Interviewer: What is the target, and where does the binder sit?

Designer: It is a bacterial VOC family protein. A helical minibinder of 93 residues lies across several of its strands and neighbouring loops, a site that mixes aromatic and charged side chains. Every structure here, and every gain, loss or tie, is computed rather than measured.

Interviewer: The target sequence is: MIEQVIPVLRTRNAENASAWYARMGFRKEWEHRFEPSLPAFVSIVRDELRLFLSEHAGDAPGPALVYLRIQDLEAVAEAYDKEVVRQPWGANEVLLDDPDGNRVRVGWASK

The starting binder is: GKGELKKQAKKFLRLQKRVAKKSKNKKMKKVLRLFKKHKDYENFSEDELFKFAKKISKEIYKALPSLRRLAIMIVATLQTLRAEEEKEKAKAQ

Here is the predicted structure of the unmutated complex.
């Protein structure tokens, strides 16, 4: 086990959310349901980035904000039909909302 | 590292056994019977421990709503450890 931060994001539909995050390069690492009719719990990964997506009630009571460091911001912007925004502190960012209202900010510092 | 999934699966099975024994709920009866059937589970292979811990988690999840988060997080932890071990094996090749 390695030290890491894994945000747990509540989703109403893990398949839909997984597909949304796949547009920026996440892929499903594993998926678990105790029975086919029970809520899913999914791990998605992109390089060293990992998120959990949970359909279980109570895992995340409100929308989250996550900041992701992803170098190829132009690809992210294109995938989501968004623009890259240059911030006054020198970072470039793409500002997204996932299907469940989680705010996803994708940034990379420009030099 | 190597053997971390096996070690963690054993720890979780000991925890699951303690939780089932402390519970006086009849719905834990199946969990206790599974442990009685497999008294030597600590001698299981890594794959057998992984599968057994997930099977026990399923029964705990079904038995008591108050233990659902425990059941979920045990499986999530073991699944992540297995995925990390597979990633390490791929790097070694």
């Amino acid at each position: 086990m390695i030290e890491q931060v894994i945000p747990v994001l509540r989703t109403r539909n893990a398949e839909n959310a997984s597909a949304w995050y796949a547009r920026m390069g996440f892929r499903k690492e594993w998926e678990h349901r105790f029975e086919p009719s029970l809520p899913a719990f999914v791990s998605i990964v992109r390089d060293e980035l990992r998120l959990f997506l949970s359909e279980h009630a109570g895992d995340a009571p409100g929308p989250a904000l996550v900041y992701l460091r992803i170098q190829d911001l132009e690809a992210v912007a294109e995938a989501y039909d968004k623009e890259v925004v240059r911030q006054p502190w020198g970072a470039n960012e793409v500002l997204l909302d996932d299907p469940d209202g989680n705010r996803v900010r994708v940034g990379w510092a420009s030099k | 590292g190597k053997g971390e999934l096996k070690k963690q699966a054993k720890k979780f099975l000991r925890l699951q056994k303690r939780v089932a024994k402390k519970s006086k709920n009849k719905k834990m009866k199946k969990v206790l019977r599974l442990f009685k059937k497999h008294k030597d589970y600590e001698n299981f292979s890594e794959d057998e421990l992984f599968k057994f811990a997930k099977k026990i988690s399923k029964e705990i999840y079904k038995a008591l709503p108050s233990l659902r988060r425990l059941a979920i997080m045990i499986v999530a932890t073991l699944q992540t450890l297995r995925a990390e071990e597979e990633k390490e094996k791929a790097k070694a090749q």

How do they meet?

Designer: Binder helix 3 faces the target loop carrying Phe34 and Glu35, helix 4 crosses target Trp30, Phe41 and Arg50, and helix 1 reaches target Met1. Each trial edits the binder, starting from the best design so far, and only improvements are carried forward.

Interviewer: True or false: Lys62→Glu + Thr80→Ser is predicted to bind less tightly than the starting design.

Designer: True. On helix 3, a salt bridge to target Glu35 gives way to two neighbouring negative charges. On helix 4, serine loses threonine's packing against target Arg50, and binder Glu84 lets go of target Gln4 and Arg50. Either edit could be responsible.

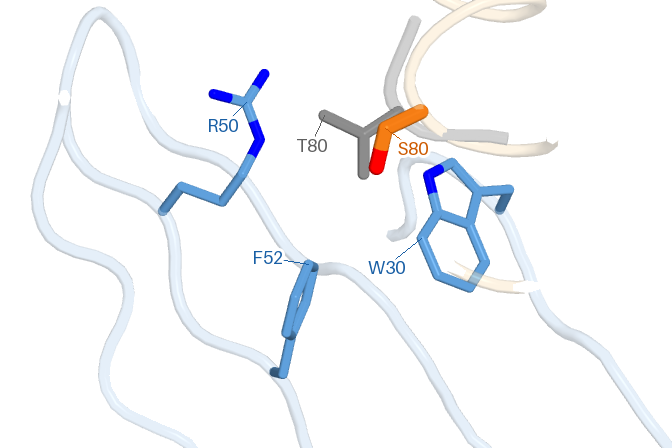
Thr80→Ser, with the old side chain in gray, the new one in orange, and target Trp30, Arg50 and Phe52 in blue. Throughout, dashed lines are the polar contacts of just the one model drawn; the text follows the consensus of the predictions, so the two can differ.

Interviewer: Will the target be bound less tightly after Glu4→Pro + Glu84→Asp?

Designer: No, about equally tightly in the prediction. Proline gives up the packing and backbone hydrogen bond with target Met1. The shorter Asp84 keeps the salt bridge to target Arg50 but misses Gln4. Binder Arg69 gains a salt bridge to target Asp59, which may compensate. The starting design stays.

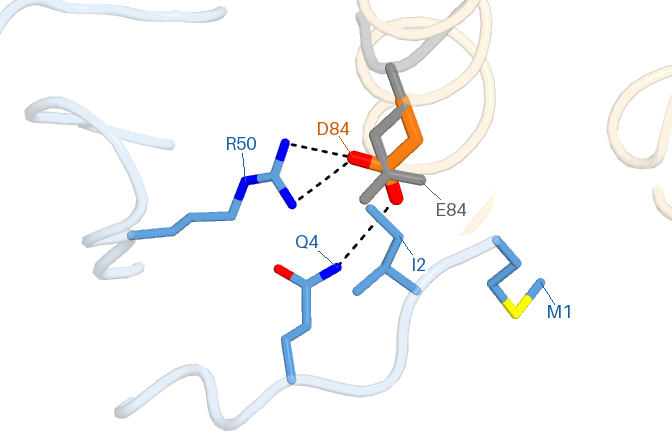
Glu84→Asp beside target Met1, Ile2, Gln4 and Arg50.

Interviewer: I'm curious whether Tyr61→His + Gln79→Ser leaves the target bound more firmly.

Designer: No, the modelled hold is weaker. Binder Tyr61 on helix 3 spans target Phe34, Leu38 and His56, whereas the smaller histidine reaches only Phe34. Ser79 on helix 4 still rests against target Trp30, as glutamine does. That points toward the lost tyrosine, although the edits are not separated.

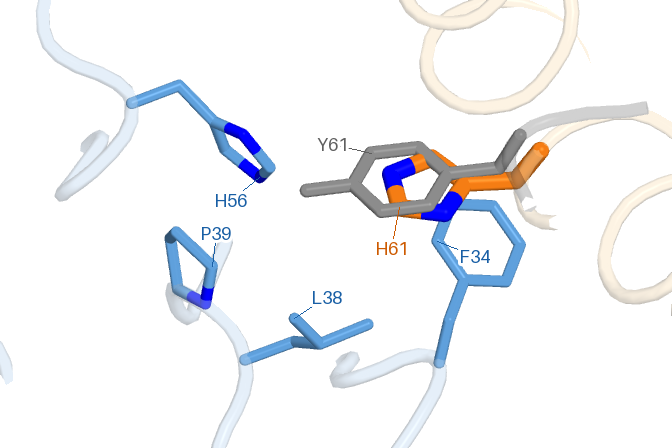
Tyr61→His among target Phe34, Leu38, Pro39 and His56.

Interviewer: Is Glu4→Asp + Ile72→Arg + Ala76→Met tolerated without loss of affinity?

Designer: Yes, predicted affinity is about unchanged. On helix 4, Arg72 trades target Phe41 for Phe34, hydrogen-bonds to His56 and pairs with Asp59, while Met76 trades target Trp30 for Phe52. However, Asp4 only grazes target Met1, binder Tyr61 leaves target His56, and binder Glu84 loses its salt bridge. Gains and losses seem to cancel, and nothing is kept.

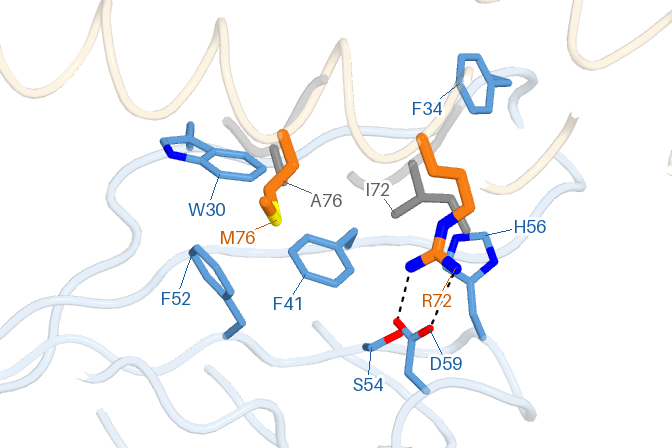
Ile72→Arg + Ala76→Met with target Trp30, Phe34, Phe41, Phe52, His56 and Asp59.

Interviewer: Is Lys58→Gln + Tyr61→Phe + Ala76→Ser likely to hurt the interaction?

Designer: Yes, it is predicted to hurt. Gln58 on helix 3 replaces a salt bridge to target Glu35 with hydrogen bonds to that residue and the Phe34 backbone. Binder Phe61 and Ser76 keep their predecessors' packing partners, and Arg69 gains a salt bridge to target Asp59. The contacts give no clear cause, though a polar serine against target Trp30 and Phe41 may be costly.

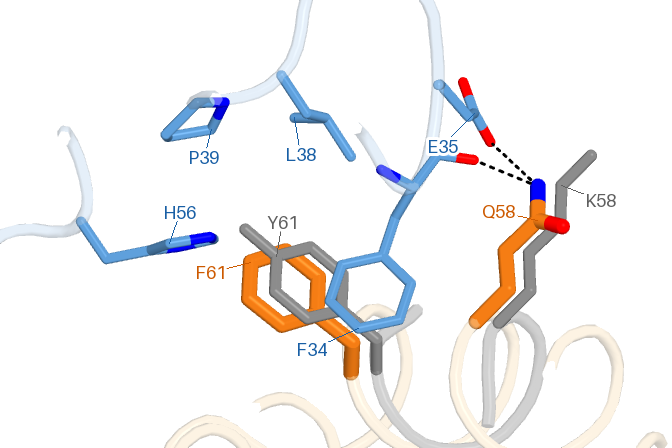
Tyr61→Phe + Lys58→Gln near target Phe34, Glu35, Leu38 and His56.

Interviewer: True or false: Ser57→Arg + Arg69→Met + Leu81→Met lowers predicted affinity.

Designer: True. Serine at 57 sits against target Phe34, but the long arginine hardly reaches the ring, suggesting that a small residue fits better. Met69 lies against target Asp59 but cannot pair with its charge. Met81 keeps leucine's contact with target Met1, while binder Glu4 loses its hydrogen bond there.

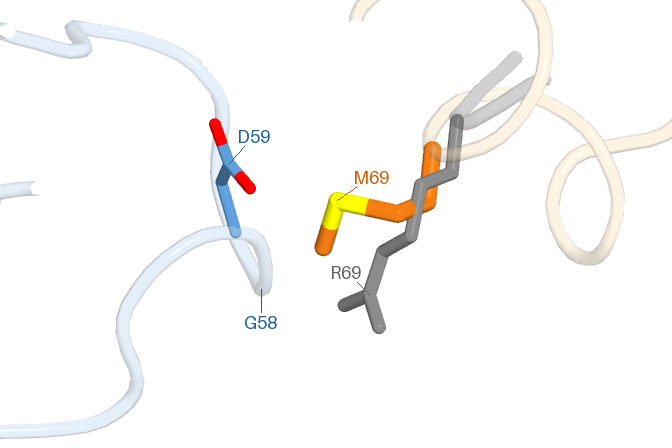
Arg69→Met beside target Gly58 and Asp59.

Interviewer: Will binding be looser after Lys58→Asp + Tyr61→His + Arg69→Ala?

Designer: Yes, it is computed to be looser. Asp58 hydrogen-bonds to target His32 but abandons Phe34 and Glu35, His61 again reaches only target Phe34, and Ala69 has no lasting partner. Binder Arg68 picks up target His56 and Asp59 amid other shifts, apparently too little to offset helix 3's reduced grip on the loop.

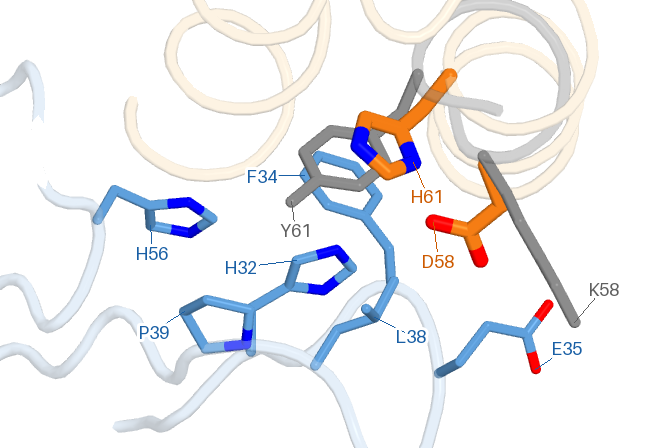
Tyr61→His + Lys58→Asp with target His32, Phe34, Glu35, Leu38 and His56.

Interviewer: Does the binder tolerate Leu81→Phe + Ala83→Met + Glu84→Asp without losing affinity?

Designer: Yes, with expected affinity much the same. These helix 4 positions all keep their target partners: Phe81 touches Met1, Met83 touches Glu29 and adds Trp30, and Asp84 holds both Gln4 and Arg50. The shorter acid seems adequate, and the extra bulk brings no evident benefit, so the starting design stays.

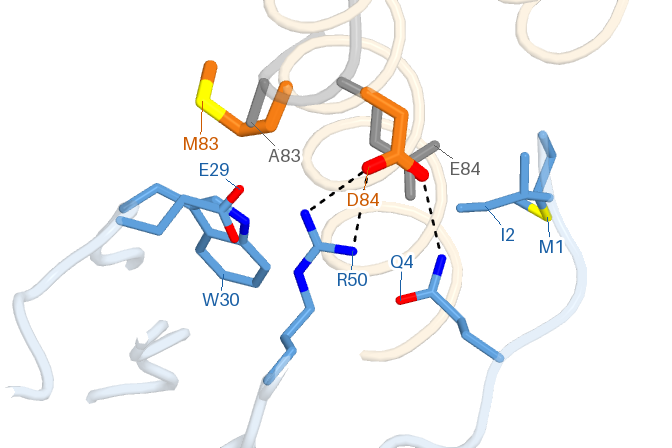
Glu84→Asp + Ala83→Met near target Met1, Gln4, Glu29, Trp30 and Arg50.

Interviewer: Would Tyr61→Leu + Gln79→Arg harm the interaction?

Designer: Yes, the prediction is weaker binding. Leu61 retains target Phe34 but loses Leu38 and His56. Arg79 adds target His32 to its Trp30 contact, and binder Arg68 meets target His56. Since the lost contacts are at 61, I infer that hydrophobicity alone cannot replace tyrosine's reach.

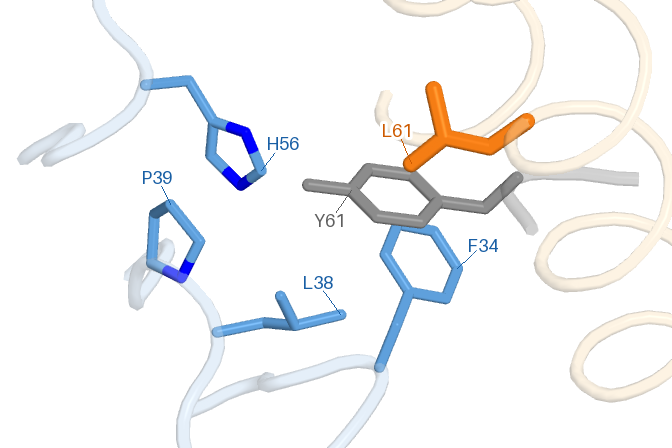
Tyr61→Leu among target Phe34, Leu38, Pro39 and His56.

Interviewer: True or false: Ala76→Trp + Leu81→Arg is expected to bind less tightly than the best design so far.

Designer: True, by a large margin. Beforehand, Ala76 nestles against target Trp30 and Phe41, and Leu81 against target Met1. Afterwards the binder cannot be placed reliably, so there are no new contacts to interpret. Tryptophan may be too bulky for that aromatic patch, but the new charge at 81 could also contribute.

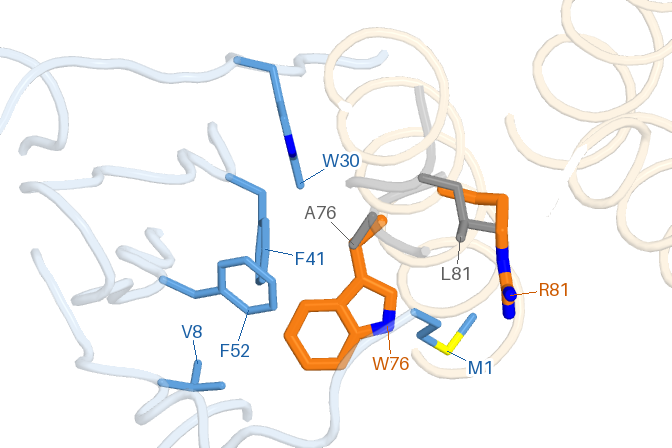
Ala76→Trp + Leu81→Arg with target Met1, Val8, Trp30, Phe41 and Phe52.

Interviewer: Will the target be held less tightly after Lys54→Ile + Gln79→Lys?

Designer: No, more tightly, according to the prediction. Where glutamine simply lies against target Trp30, Lys79 also packs against His32 and hydrogen-bonds to it and to the Glu31 backbone. Lysine plausibly suits this strand because its carbon chain can cover rings while its amine donates hydrogen bonds. Binder Thr80 also gains a hydrogen bond to target Trp30. Position 54 on helix 3, previously without a stable partner, now brushes target His32 and Phe34 and may share the credit. Both edits enter the best design so far.

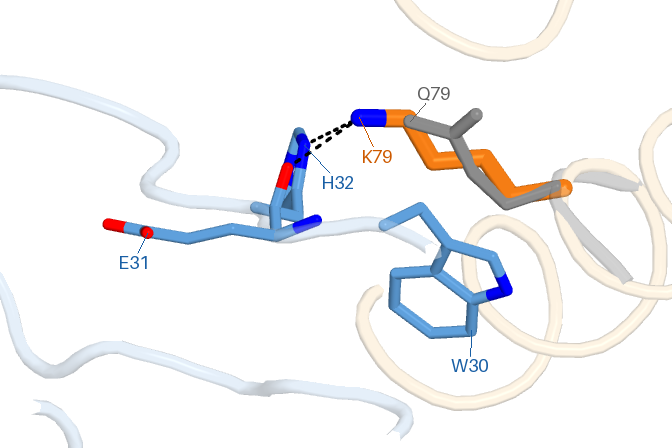
Gln79→Lys beside target Trp30, Glu31 and His32.

Interviewer: I wonder whether Glu4→Arg + Lys79→Gly + Glu84→Asn gives a firmer hold.

Designer: No, the predicted hold is far weaker. Glycine replaces the whole lysine network with a backbone hydrogen bond to target Trp30. Neutral Asn84 loses target Gln4 and reduces the Arg50 salt bridge to a hydrogen bond. Binder Thr80 leaves target Trp30 and Arg50, and Arg4 touches target Met1 without the former hydrogen bond. Helix 4 appears to lose several anchors together.

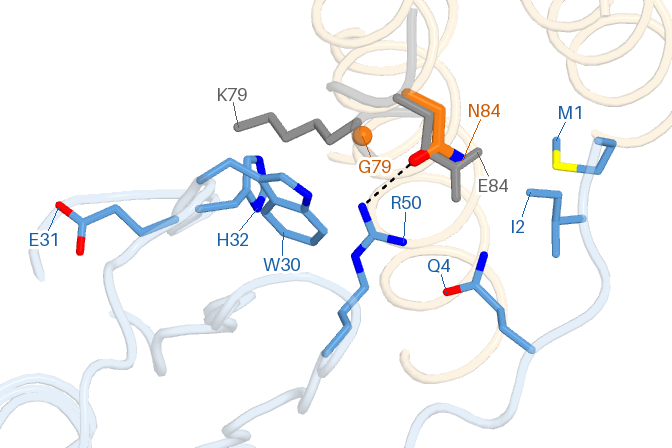
Lys79→Gly + Glu84→Asn with target Gln4, Trp30, Glu31, His32 and Arg50.

Interviewer: Is Ser57→Ala + Lys62→Leu + Lys89→Arg tolerated without loss of affinity?

Designer: Yes, and computed affinity even improves. Ala57 keeps serine's contact with target Phe34. Leu62 gives up the salt bridge to target Glu35 and only skims that residue and Leu38. Position 89 on helix 4 has no stable target contact either way. The contacts don't explain the gain, though alanine favors a helix and may suit an aromatic neighbour better. All three edits join the best design so far.

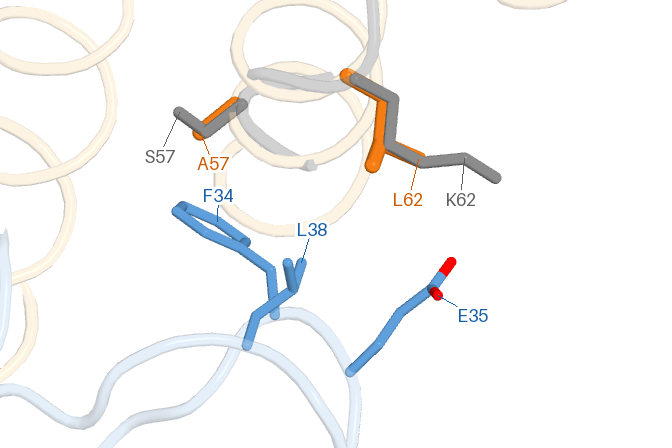
Ser57→Ala + Lys62→Leu near target Phe34, Glu35 and Leu38.

Interviewer: Is Glu4→Asp + Leu62→Asp + Leu81→Ala likely to hurt?

Designer: Yes, modelled binding weakens. Asp4 hydrogen-bonds to the backbone of target Met1, but neither it nor Ala81 preserves the earlier packing against that residue. Asp62 finds no steady partner and puts an acid on the helix facing target Glu35. Uncovering the methionine is one plausible cost.

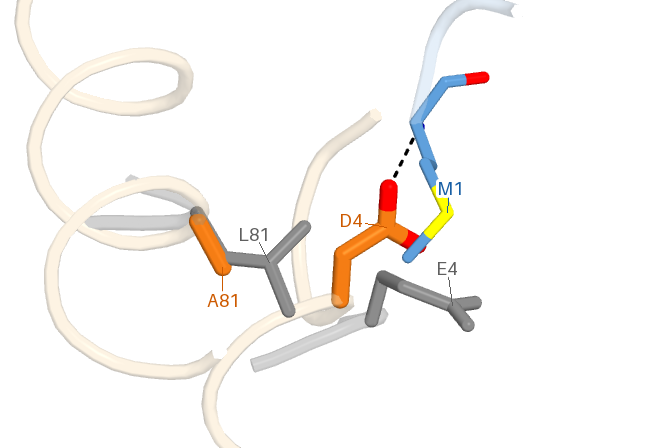
Glu4→Asp + Leu81→Ala beside target Met1.

Interviewer: True or false: Lys58→Val + Val75→Gln weakens predicted binding.

Designer: True. Val58 keeps target Phe34 but loses Glu35. Gln75 on helix 4 adds target Trp30 to His32 and Phe34, yet places a polar amide among rings that may prefer valine. Although other contacts form nearby, binder Ala57 slips off target Phe34 and binder Thr80 loses its hydrogen bond to target Trp30.

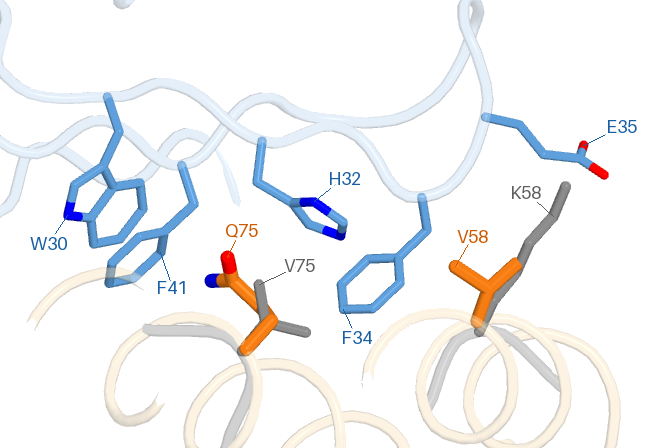
Val75→Gln + Lys58→Val with target Trp30, His32, Phe34, Glu35 and Phe41.

Interviewer: Will the target be bound less tightly after Lys58→Phe + Val75→Ala + Glu84→Ile?

Designer: Yes, far less tightly in the prediction. Phe58 keeps lysine's packing partners, but the shorter Ala75 loses target Phe34. Ile84 cannot make glutamate's polar bonds to target Gln4 and Arg50, and binder Lys87 loses its salt bridge to target Glu48. Losing both packing and charge pairing along helix 4 probably outweighs a new contact between binder Met73 and target Phe41.

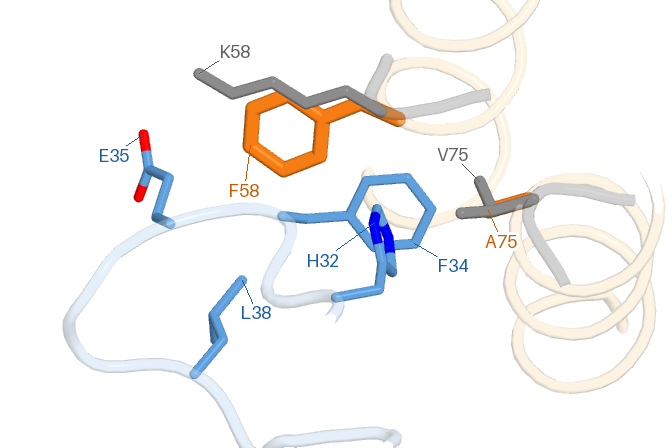
Lys58→Phe + Val75→Ala near target His32, Phe34, Glu35 and Leu38.

Interviewer: I'm curious whether Tyr61→Glu + Leu62→Phe + Leu81→Met makes binding firmer.

Designer: No, it is predicted to be much weaker. Tyr61 at this stage packs against target Phe34, Leu38 and His56 and hydrogen-bonds to His56, while glutamate retains only Phe34. Phe62 makes no lasting contact, and Met81 stays against target Met1. Despite some gains elsewhere, binder Ala57 and Val75 both leave target Phe34, suggesting that a charge in place of the ring unsettles this hydrophobic cluster.

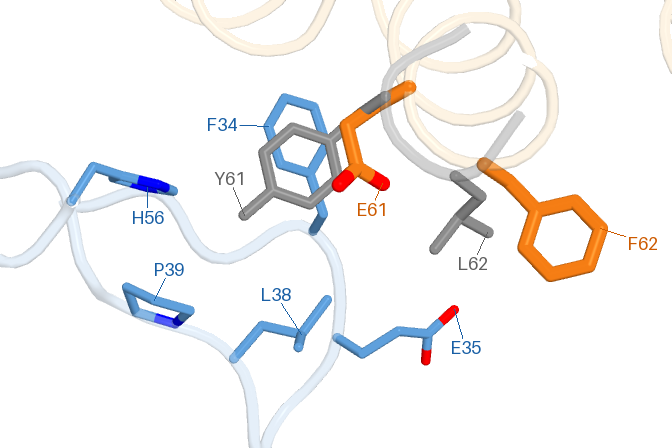
Tyr61→Glu + Leu62→Phe with target Phe34, Glu35, Leu38 and His56.

Interviewer: Which design is best overall?

Designer: The one carrying Lys54→Ile + Ser57→Ala + Lys62→Leu + Gln79→Lys + Lys89→Arg. It is predicted to bind far better than the starting design, with a confidently modelled interface.

Its sequence is: GKGELKKQAKKFLRLQKRVAKKSKNKKMKKVLRLFKKHKDYENFSEDELFKFAIKIAKEIYLALPSLRRLAIMIVATLKTLRAEEEKERAKAQ

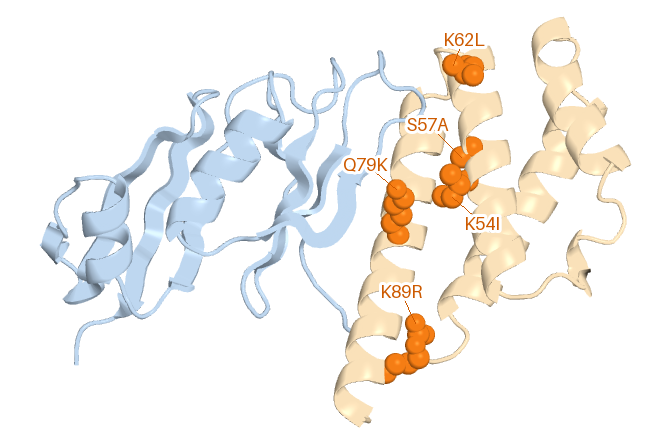
The whole final complex, with the target in pale blue, the binder in pale orange, and side chains that differ from the start as orange spheres.

Interviewer: What does this target want from a binder?

Designer: The predictions favor close packing over its aromatic residues, backed by polar anchors, though the edits come in groups and each position's role is inferred. On helix 3, they favor Tyr61 spanning target Phe34, Leu38 and His56, since every trial replacing it fares worse. A small Ala57 and a long Lys58 complete the packing around that phenylalanine.

On helix 4, they favor nonpolar Val75 against target His32 and Phe34, and Ala76 against target Trp30, Phe41 and Phe52, although Met76 is tolerated alongside Arg72. Lys79 and Thr80 supply hydrogen bonds to the target strand running from Trp30 to His32. Position 84 does best with an acid, glutamate or aspartate, facing target Arg50, while binder Arg69 and Lys87 pair with target Asp59 and Glu48.

The predictions disfavor combinations that put an acid at binder position 58, 61 or 62, shrink Val75 or make it polar, introduce tryptophan at 76, strip the side chain from 79, place alanine or arginine at 81, or remove the negative charge at 84.